The starting design is a 94-residue minibinder that lays its second and third helices against 7-cyano-7-deazaguanine synthase from Porphyromonas gingivalis.

Starting binder: GPLTIAESKVEALSLMDQVQATIEAARGAAKPTKKSDQEILRAFTAELRRLRRRYERAAAADDEADLASLVRSLQRFLRVARRDLRIFRIHNKN

Target: MQREKDSLIVVSGGMDSVTLMYEKRASIALALSFDYGSKHNARELSFARLHAERLGVEHLIIPLDFIGQYFQSDLLLSGGDIPEGRYDEENMKSTVVPFRNGIMLAVAAGLAESRGLRRIYIANHFGDHAIYPDCRASFIRPMTEAVRCGTTNGVLIEAPYTDITKTDIARIGASLGIDYAETWSCYKGGVFHCGVCGTCVERKEALHDAGIPDPTEYEG

Backbone model:
């Protein structure tokens, strides 16, 4: 019996969401990405497009221009300095897009309902729990219930990576044959990964700890 | 070493031309109204401009070490440009 393609994935173009996309490819009918106007977002979206095309998955990019117009965040408003080094609680706050997961999940839920899809995949994992409240189980669990109750077809949000680390995700991607050079992490955007922002540092550590040669081109 | 100063100049100019051609092919395939495509093209164009200016200084100074380093940087940049800009051509196949 062939599996029905009943799932929507929220995919950014980073390591985690691309890994999940390949792992769940047999059930994915639709890939959803969001454009909220940052430089790193453009590079992420280019890789989301690449993988969706390669897998033959319909891909929608929904603009969230209102975030850049009305919300305040160092990532959005200043266009400015991205903190260097390992993220801690203080410098992570300056890079947060307010309630991003909540907004994205609400849109994904409406889209899934309108398309008759039964499931939404998200690539949340242990490392995302540090400072982002809308990535924590304490948010995702009630949001999952709200979406199930609030959609006519009982749409389920699934976060298969919740209890594993970025290192674990990298190992999964290696077993799937994913070339991580075709993913984007750097918050500064541009041609190369900067190698020094918090997301680049996390990427380096995850690949190193997974025993995977880092294929990423960094600024020298 | 393997390349003379003169050979490094020729190689650097050739690599910069190949990067320029890669960017222009992507620009011809990009949709003008897609903001993310234009952001990526701006980034690659700006990097090429930066490396051309570095070339001008290194070549004027006959700086053998910097010219050799620049050739390696351009080889890397061309590799990245070919890998990362191909998506524009995929989206515009039809």
């Amino acid at each position: 019996m062939q599996r029905e393609k009943d799932s929507l994935i929220v995919v950014s173009g980073g390591m985690d969401s691309v890994t999940l996309m390949y792992e769940k490819r047999a059930s994915i009918a639709l890939a959803l990405s969001f454009d909220y106007g940052s430089k790193h977002n453009a590079r992420e979206l280019s890789f989301a497009r690449l993988h969706a095309e390669r897998l033959g998955v319909e891909h929608l990019i929904i603009p969230l221009d209102f975030i850049g117009q009305y919300f305040q965040s160092d990532l959005l408003l200043s266009g400015g300095d991205i903190p260097e080094g390992r993220y801690d609680e203080e410098n992570m706050k300056s890079t947060v897009v307010p309630f991003r997961n909540g907004i994205m999940l609400a849109v994904a839920a409406g889209l899934a309902e309108s398309r008759g899809l039964r499931r939404i995949y998200i690539a949340n994992h242990f490392g995302d729990h540090a400072i982002y409240p809308d990535c924590r189980a304490s948010f995702i669990r009630p949001m999952t219930e709200a979406v199930r109750c609030g959609t006519t077809n009982g749409v389920l949000i699934e976060a298969p990576y919740t209890d594993i680390t970025k290192t674990d995700i990298a190992r999964i991607g290696a077993s799937l044959g994913i070339d991580y050079a075709e993913t984007w992490s750097c918050y500064k955007g541009g041609v190369f990964h900067c190698g020094v922002c918090g997301t680049c540092v996390e990427r380096k550590e995850a690949l190193h700890d997974a025993g995977i040669p880092d294929p990423t081109e960094y600024e020298g | 070493g393997p390349l003379t100063i003169a050979e490094s100049k020729v190689e650097a100019l050739s690599l910069m031309d190949q990067v320029q051609a890669t960017i222009e092919a992507a620009r011809g395939a990009a949709k003008p109204t897609k903001k993310s495509d234009q952001e990526i093209l701006r980034a690659f164009t700006a990097e090429l401009r930066r490396l051309r200016r570095r070339y001008e200084r290194a070549a004027a100074a006959d700086d053998e070490a910097d010219l050799a380093s620049l050739v390696r940087s351009l080889q890397r940049f061309l590799r990245v440009a070919r890998r990362d800009l191909r998506i524009f051509r995929i989206h515009n196949k039809n």

Binder Phe44, Phe77 and Val80 cover a hydrophobic loop patch formed by target Val191 and Phe192, while binder Ile40 and Ile87 rest along a target helix. Binder Asp37, Arg79 and Asp84 form salt bridges with target Arg49, Glu217 and Arg43, respectively.

Every structure and every effect on binding here comes from computational prediction rather than measurement. Each round makes substitutions in the reference, the best binder so far.

Problem: What follows from glutamate in place of Ile40 and asparagine in place of Lys93?

Solution: Predicted affinity is far lower. Glu40 gains a salt bridge to target Arg43 and a hydrogen bond to target Ser46, but loses isoleucine's contact with target Ala42. Position 93 has no steady partner either way, so lost hydrophobic packing is the likelier cause.

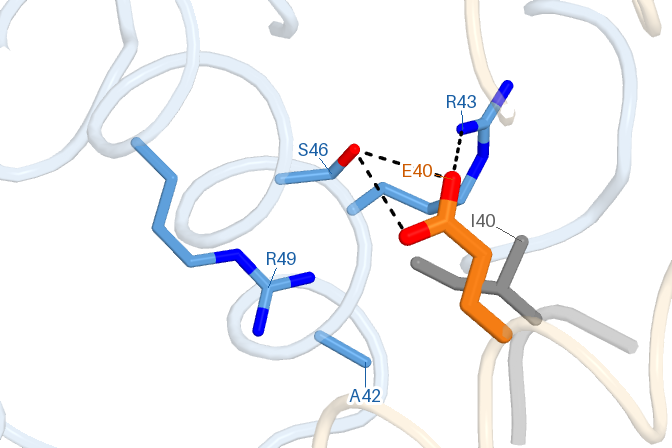
Glutamate (orange) in place of Ile40 (gray), with target Ala42, Arg43 and Ser46 in blue. Only one of the repeated predictions is pictured each time, with dashes for its possible hydrogen bonds; the description keeps to bonds found in a majority of the models.

Problem: How does tyrosine in place of Arg76 fare?

Solution: Computed binding goes down sharply. Both residues touch target Phe192 and Glu217 and hydrogen-bond to the backbone of target Tyr218, so the local contacts do not explain the drop.

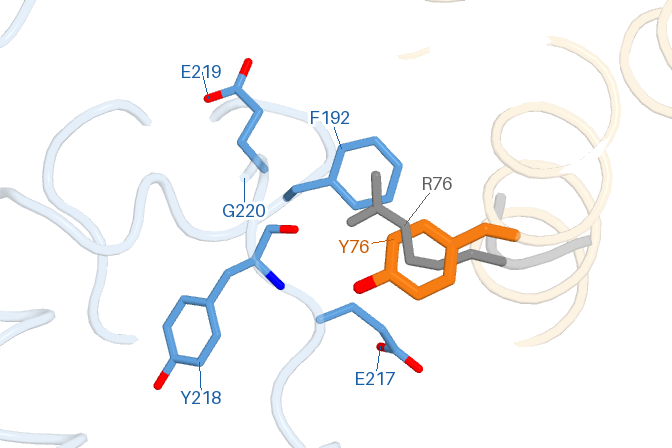
Tyrosine in place of Arg76, near target Phe192, Glu217 and Tyr218.

Problem: What about glutamate in place of Lys34 and lysine in place of Arg79?

Solution: Predicted affinity is about the same, and the reference stays. Glu34 turns a repulsion with target Arg49 into a salt bridge, but approaches the negative target Asp35, which may cancel the benefit. Lys79 preserves the bridge to target Glu217.

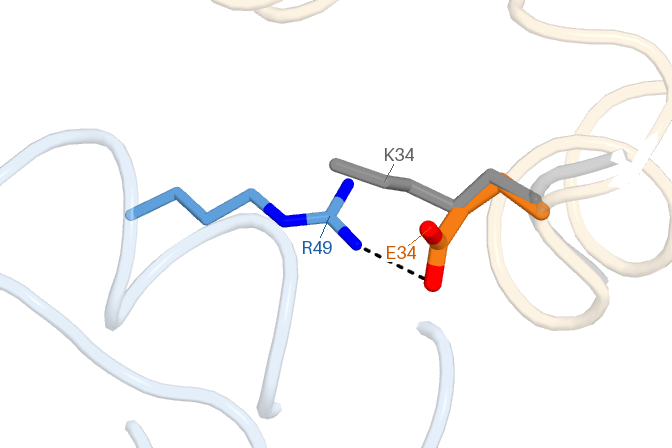
Glutamate in place of Lys34, beside target Arg49.

Problem: What happens with glutamine in place of Lys34 and leucine in place of Ile87?

Solution: Predicted affinity increases, making this the reference. Neutral Gln34 lies against target Arg49 without lysine's repulsion. Leu87 keeps target Leu50 and trades target Arg49 for Phe47, a more hydrophobic neighbour. Either substitution could contribute.

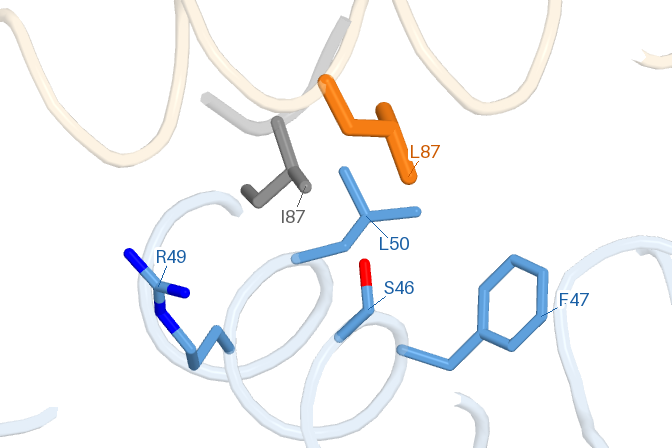
Leucine in place of Ile87, near target Phe47, Arg49 and Leu50.

Problem: What comes of glutamate in place of Ile40, alanine in place of Arg76 and glutamine in place of His91?

Solution: Computed binding goes down steeply. Glu40 again gives up target Ala42, Ala76 retains only target Phe192, and Gln91 exchanges histidine's hydrogen bonds to the target backbone for one to target Arg49. The costs cannot be separated, though Glu40 has now accompanied two large drops.

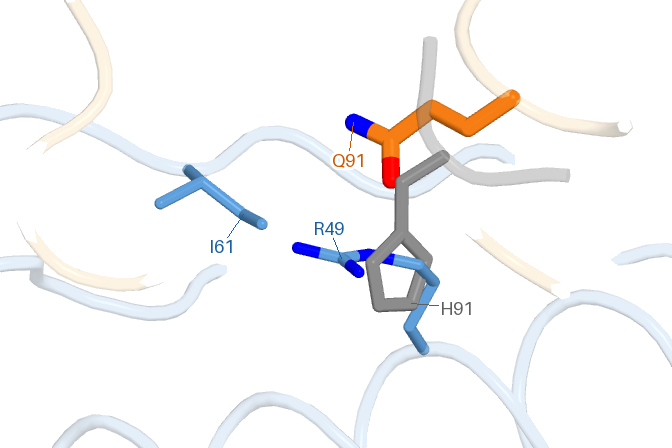
Glutamine in place of His91, near target Arg49 and Ile61, with the old binder overlaid on the new pose.

Problem: What does lysine in place of Arg76 do?

Solution: Predicted affinity is slightly higher, and Lys76 joins the reference. It keeps arginine's charge and its contacts with target Phe192, Glu217 and Tyr218, leaving the small gain unexplained.

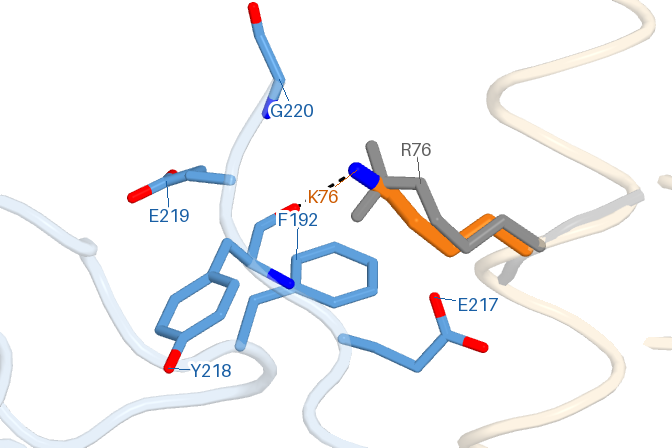
Lysine in place of Arg76, near target Phe192, Glu217 and Tyr218.

Problem: How about tyrosine in place of Lys35?

Solution: Computed binding holds about level, so Lys35 stays. Tyrosine loses the salt bridge to target Asp65, but touches target Gly37 and Tyr87 and hydrogen-bonds to that glycine's backbone, apparently an even exchange.

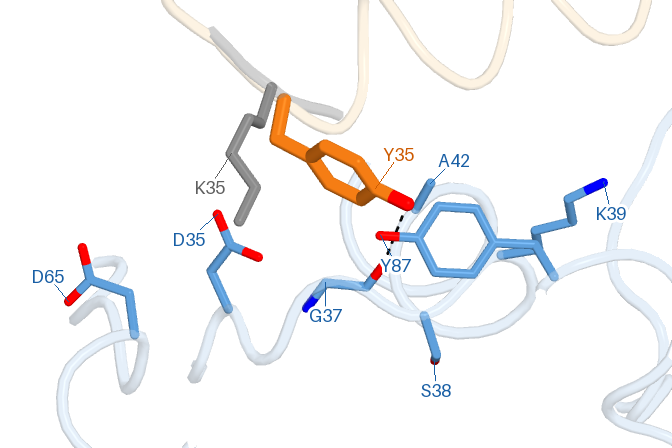
Tyrosine in place of Lys35, among target Gly37, Asp65 and Tyr87.

Problem: What is the effect of glutamate in place of Asn92?

Solution: Predicted affinity decreases. Asparagine hydrogen-bonds to target Arg49, whereas glutamate finds no lasting partner despite its complementary charge. Losing that bond probably matters.

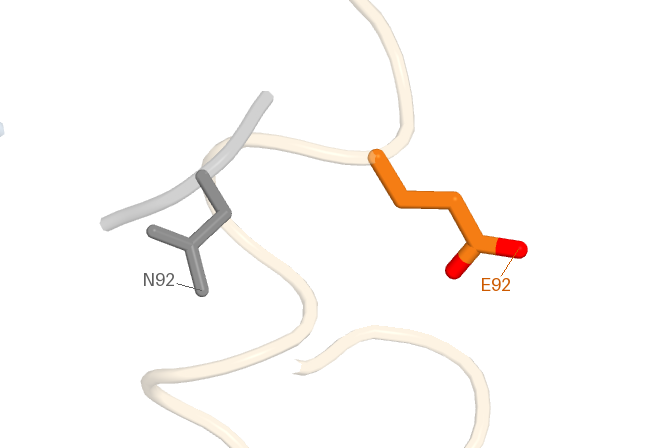
Glutamate in place of Asn92, with the old binder overlaid on the new pose.

Problem: What if we put isoleucine in place of Leu87?

Solution: Computed binding goes down slightly. Isoleucine keeps target Leu50 but meets target Ser46 instead of Phe47, and binder His91 loses its hold on that serine. Leucine's shape seems to fit this setting a little better.

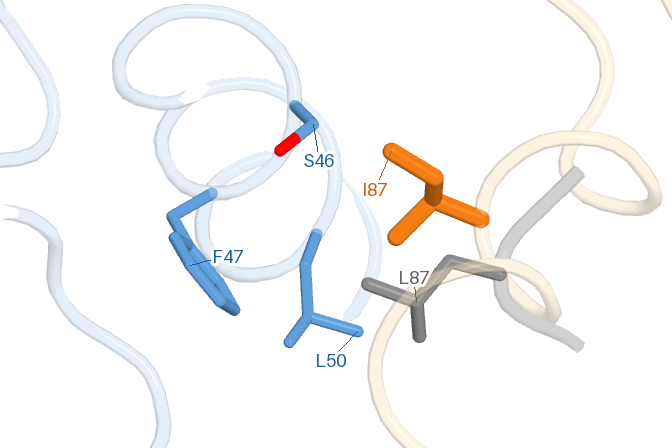
Isoleucine in place of Leu87, beside target Ser46, Phe47 and Leu50.

Problem: How do aspartate in place of Gln34, phenylalanine in place of Ala43 and threonine in place of Phe77 combine?

Solution: Predicted affinity is lower. Phe43 reaches target Val191 and Phe192, where alanine met target Gly190, but Thr77 loses that same pair and Asp34 has no steady contact. The binder also shifts, suggesting that one aromatic ring does not simply stand in for the other.

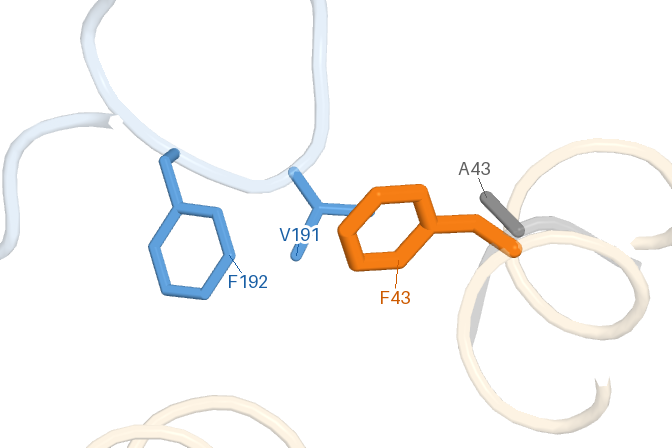
Phenylalanine in place of Ala43, by target Val191 and Phe192, with the old binder overlaid on the new pose.

Problem: What results from isoleucine in place of Ala43, isoleucine in place of Val80 and glutamine in place of Asp84?

Solution: Computed binding goes up, and all three enter the reference. Ile43 extends beyond target Gly190 to Lys39 and Val191, while Ile80 adds target Val191 to valine's contacts. Gln84 swaps the salt bridge with target Arg43 for a hydrogen bond to target Ser46. Fuller coverage of the hydrophobic loop is a plausible reason, though no substitution is tested alone.

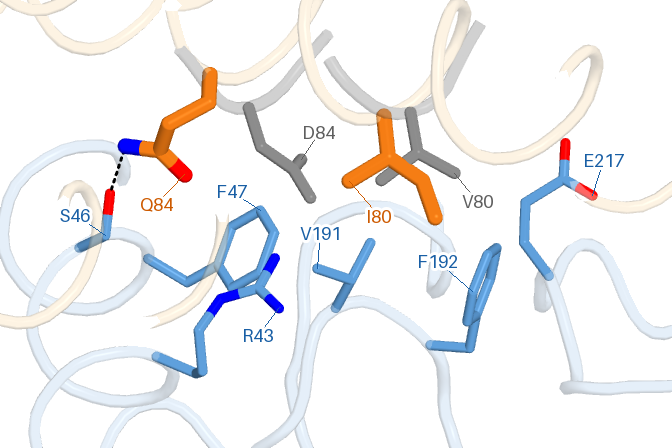
Isoleucine in place of Val80 and glutamine in place of Asp84, near target Arg43, Ser46, Val191 and Phe192.

Problem: What about tryptophan in place of Ser73, histidine in place of Arg79 and lysine in place of Ile90?

Solution: Predicted affinity decreases greatly. Trp73 spreads over target Phe192, Glu219 and Gly220, where serine only grazed the first, but His79 loses the bridge to target Glu217. Position 90 remains marginal. Binder Lys35 and Asp37 also lose their bridges, and these losses may outweigh the added packing.

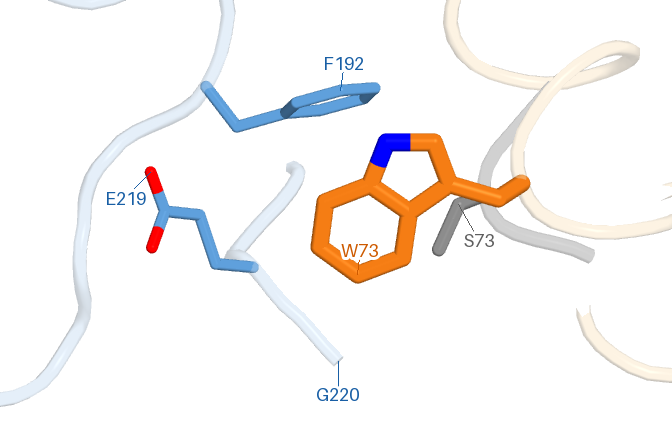
Tryptophan in place of Ser73, by target Phe192, Glu219 and Gly220.

Problem: How does histidine in place of Ile90 compare?

Solution: Predicted affinity is essentially unchanged, and Ile90 stays. Histidine hydrogen-bonds to target Glu53, which isoleucine only brushes, but contacts lost elsewhere may offset this.

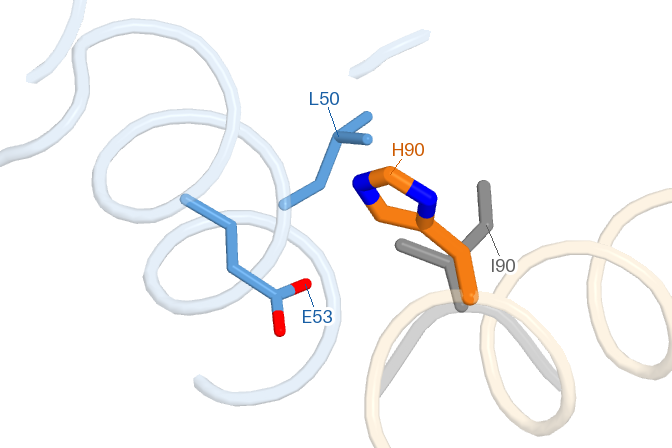
Histidine in place of Ile90, near target Leu50 and Glu53.

Problem: What follows from alanine in place of Phe44 and aspartate in place of His91?

Solution: Computed binding goes down a long way. Phenylalanine lies against target Arg43 and Val191, whereas alanine scarcely reaches the valine. Asp91 bridges to target Arg49, but forfeits histidine's backbone hydrogen bonds and sits near the like-charged target Glu53. Both substitutions could be costly.

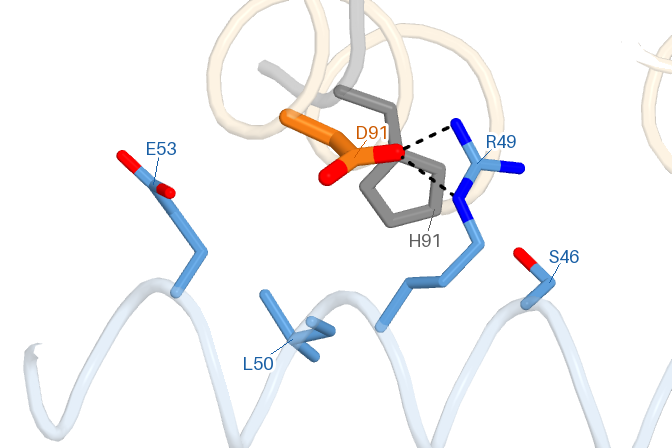
Aspartate in place of His91, near target Ser46, Arg49 and Glu53.

Problem: What happens with tyrosine in place of Ser36, lysine in place of Arg79 and glutamate in place of Ile80?

Solution: Predicted affinity is much lower. Tyr36 leaves target Ala42 and gains target Asp35 and Ile61, while Lys79 keeps its bridge. Glu80 pairs with target Arg43, yet puts a carboxylate against the target's hydrophobic Val191 and Phe192 and acidic Glu217. That mismatch is a likely cause, although tyrosine's bulk may contribute.

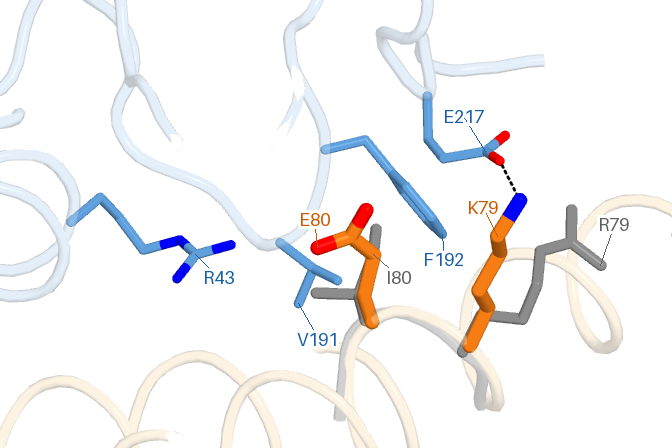
Glutamate in place of Ile80 and lysine in place of Arg79, near target Arg43, Val191, Phe192 and Glu217.

Problem: How do tryptophan in place of Asp37, glutamate in place of Arg79 and aspartate in place of His91 fare?

Solution: Computed binding goes down. Trp37 trades its bridge to target Arg49 for broad packing around that residue, and Glu79 turns attraction to target Glu217 into repulsion. Asp91 again pairs with target Arg49 close to target Glu53. The like charges plausibly outweigh the gains.

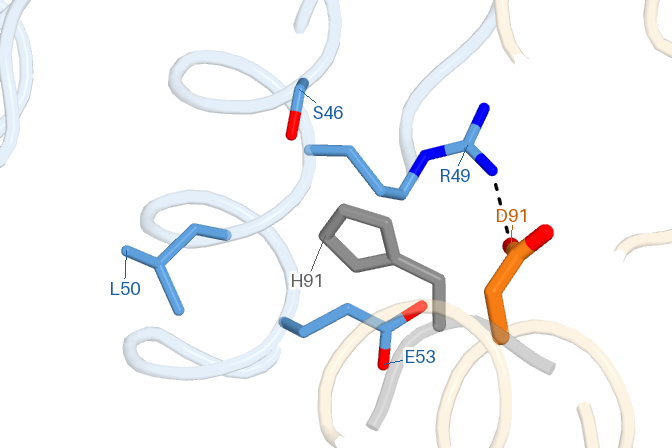
Aspartate in place of His91, beside target Arg49, Leu50 and Glu53.

Problem: What comes of glycine in place of Lys76, isoleucine in place of Leu87 and valine in place of His91?

Solution: Predicted affinity is higher, and this becomes the reference. Gly76 gives up most of lysine's contact, Ile87 retains target Phe47 and Leu50, and Val91 keeps only target Arg49. Binder Ile90 settles against target Leu50, but the contacts, mostly losses, do not explain the gain.

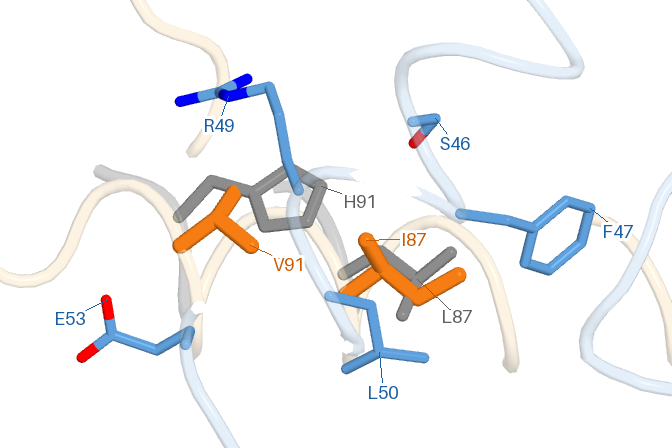
Valine in place of His91 and isoleucine in place of Leu87, near target Phe47, Arg49 and Leu50.

This reference is the best design overall, with far higher predicted affinity than the start. It carries Gln34, Ile43, Gly76, Ile80, Gln84 and Val91.

Final binder: GPLTIAESKVEALSLMDQVQATIEAARGAAKPTQKSDQEILRIFTAELRRLRRRYERAAAADDEADLASLVRSLQGFLRIARRQLRIFRIVNKN

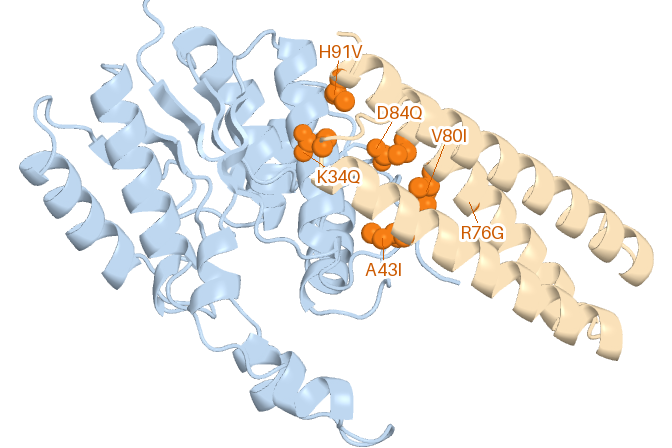
The final complex, target pale blue and binder pale orange, with side chains that differ from the start as orange spheres.

What, then, does this target want? The predictions favor hydrophobic cover over its loop around Val191 and Phe192, supplied by binder Ile43, Phe44, Phe77 and Ile80. Along the target helix, they favor binder Ile40 against target Ala42, and leucine or isoleucine at binder position 87 against target Phe47 and Leu50. The best design also sets neutral Gln34 and Val91 beside target Arg49, and Gln84 beside target Ser46.

Around this packing, the predictions favor a positive residue at binder position 79 for target Glu217, and keeping binder Asp37 and Asn92 for target Arg49. They disfavor tyrosine at binder position 76 and glutamate at 92, each tested alone. Combined substitutions argue, less certainly, against acids at binder positions 40, 79, 80 and 91, and against shrinking either interface phenylalanine. A new salt bridge is no promise of higher predicted affinity when it costs hydrophobic packing or brings like charges together.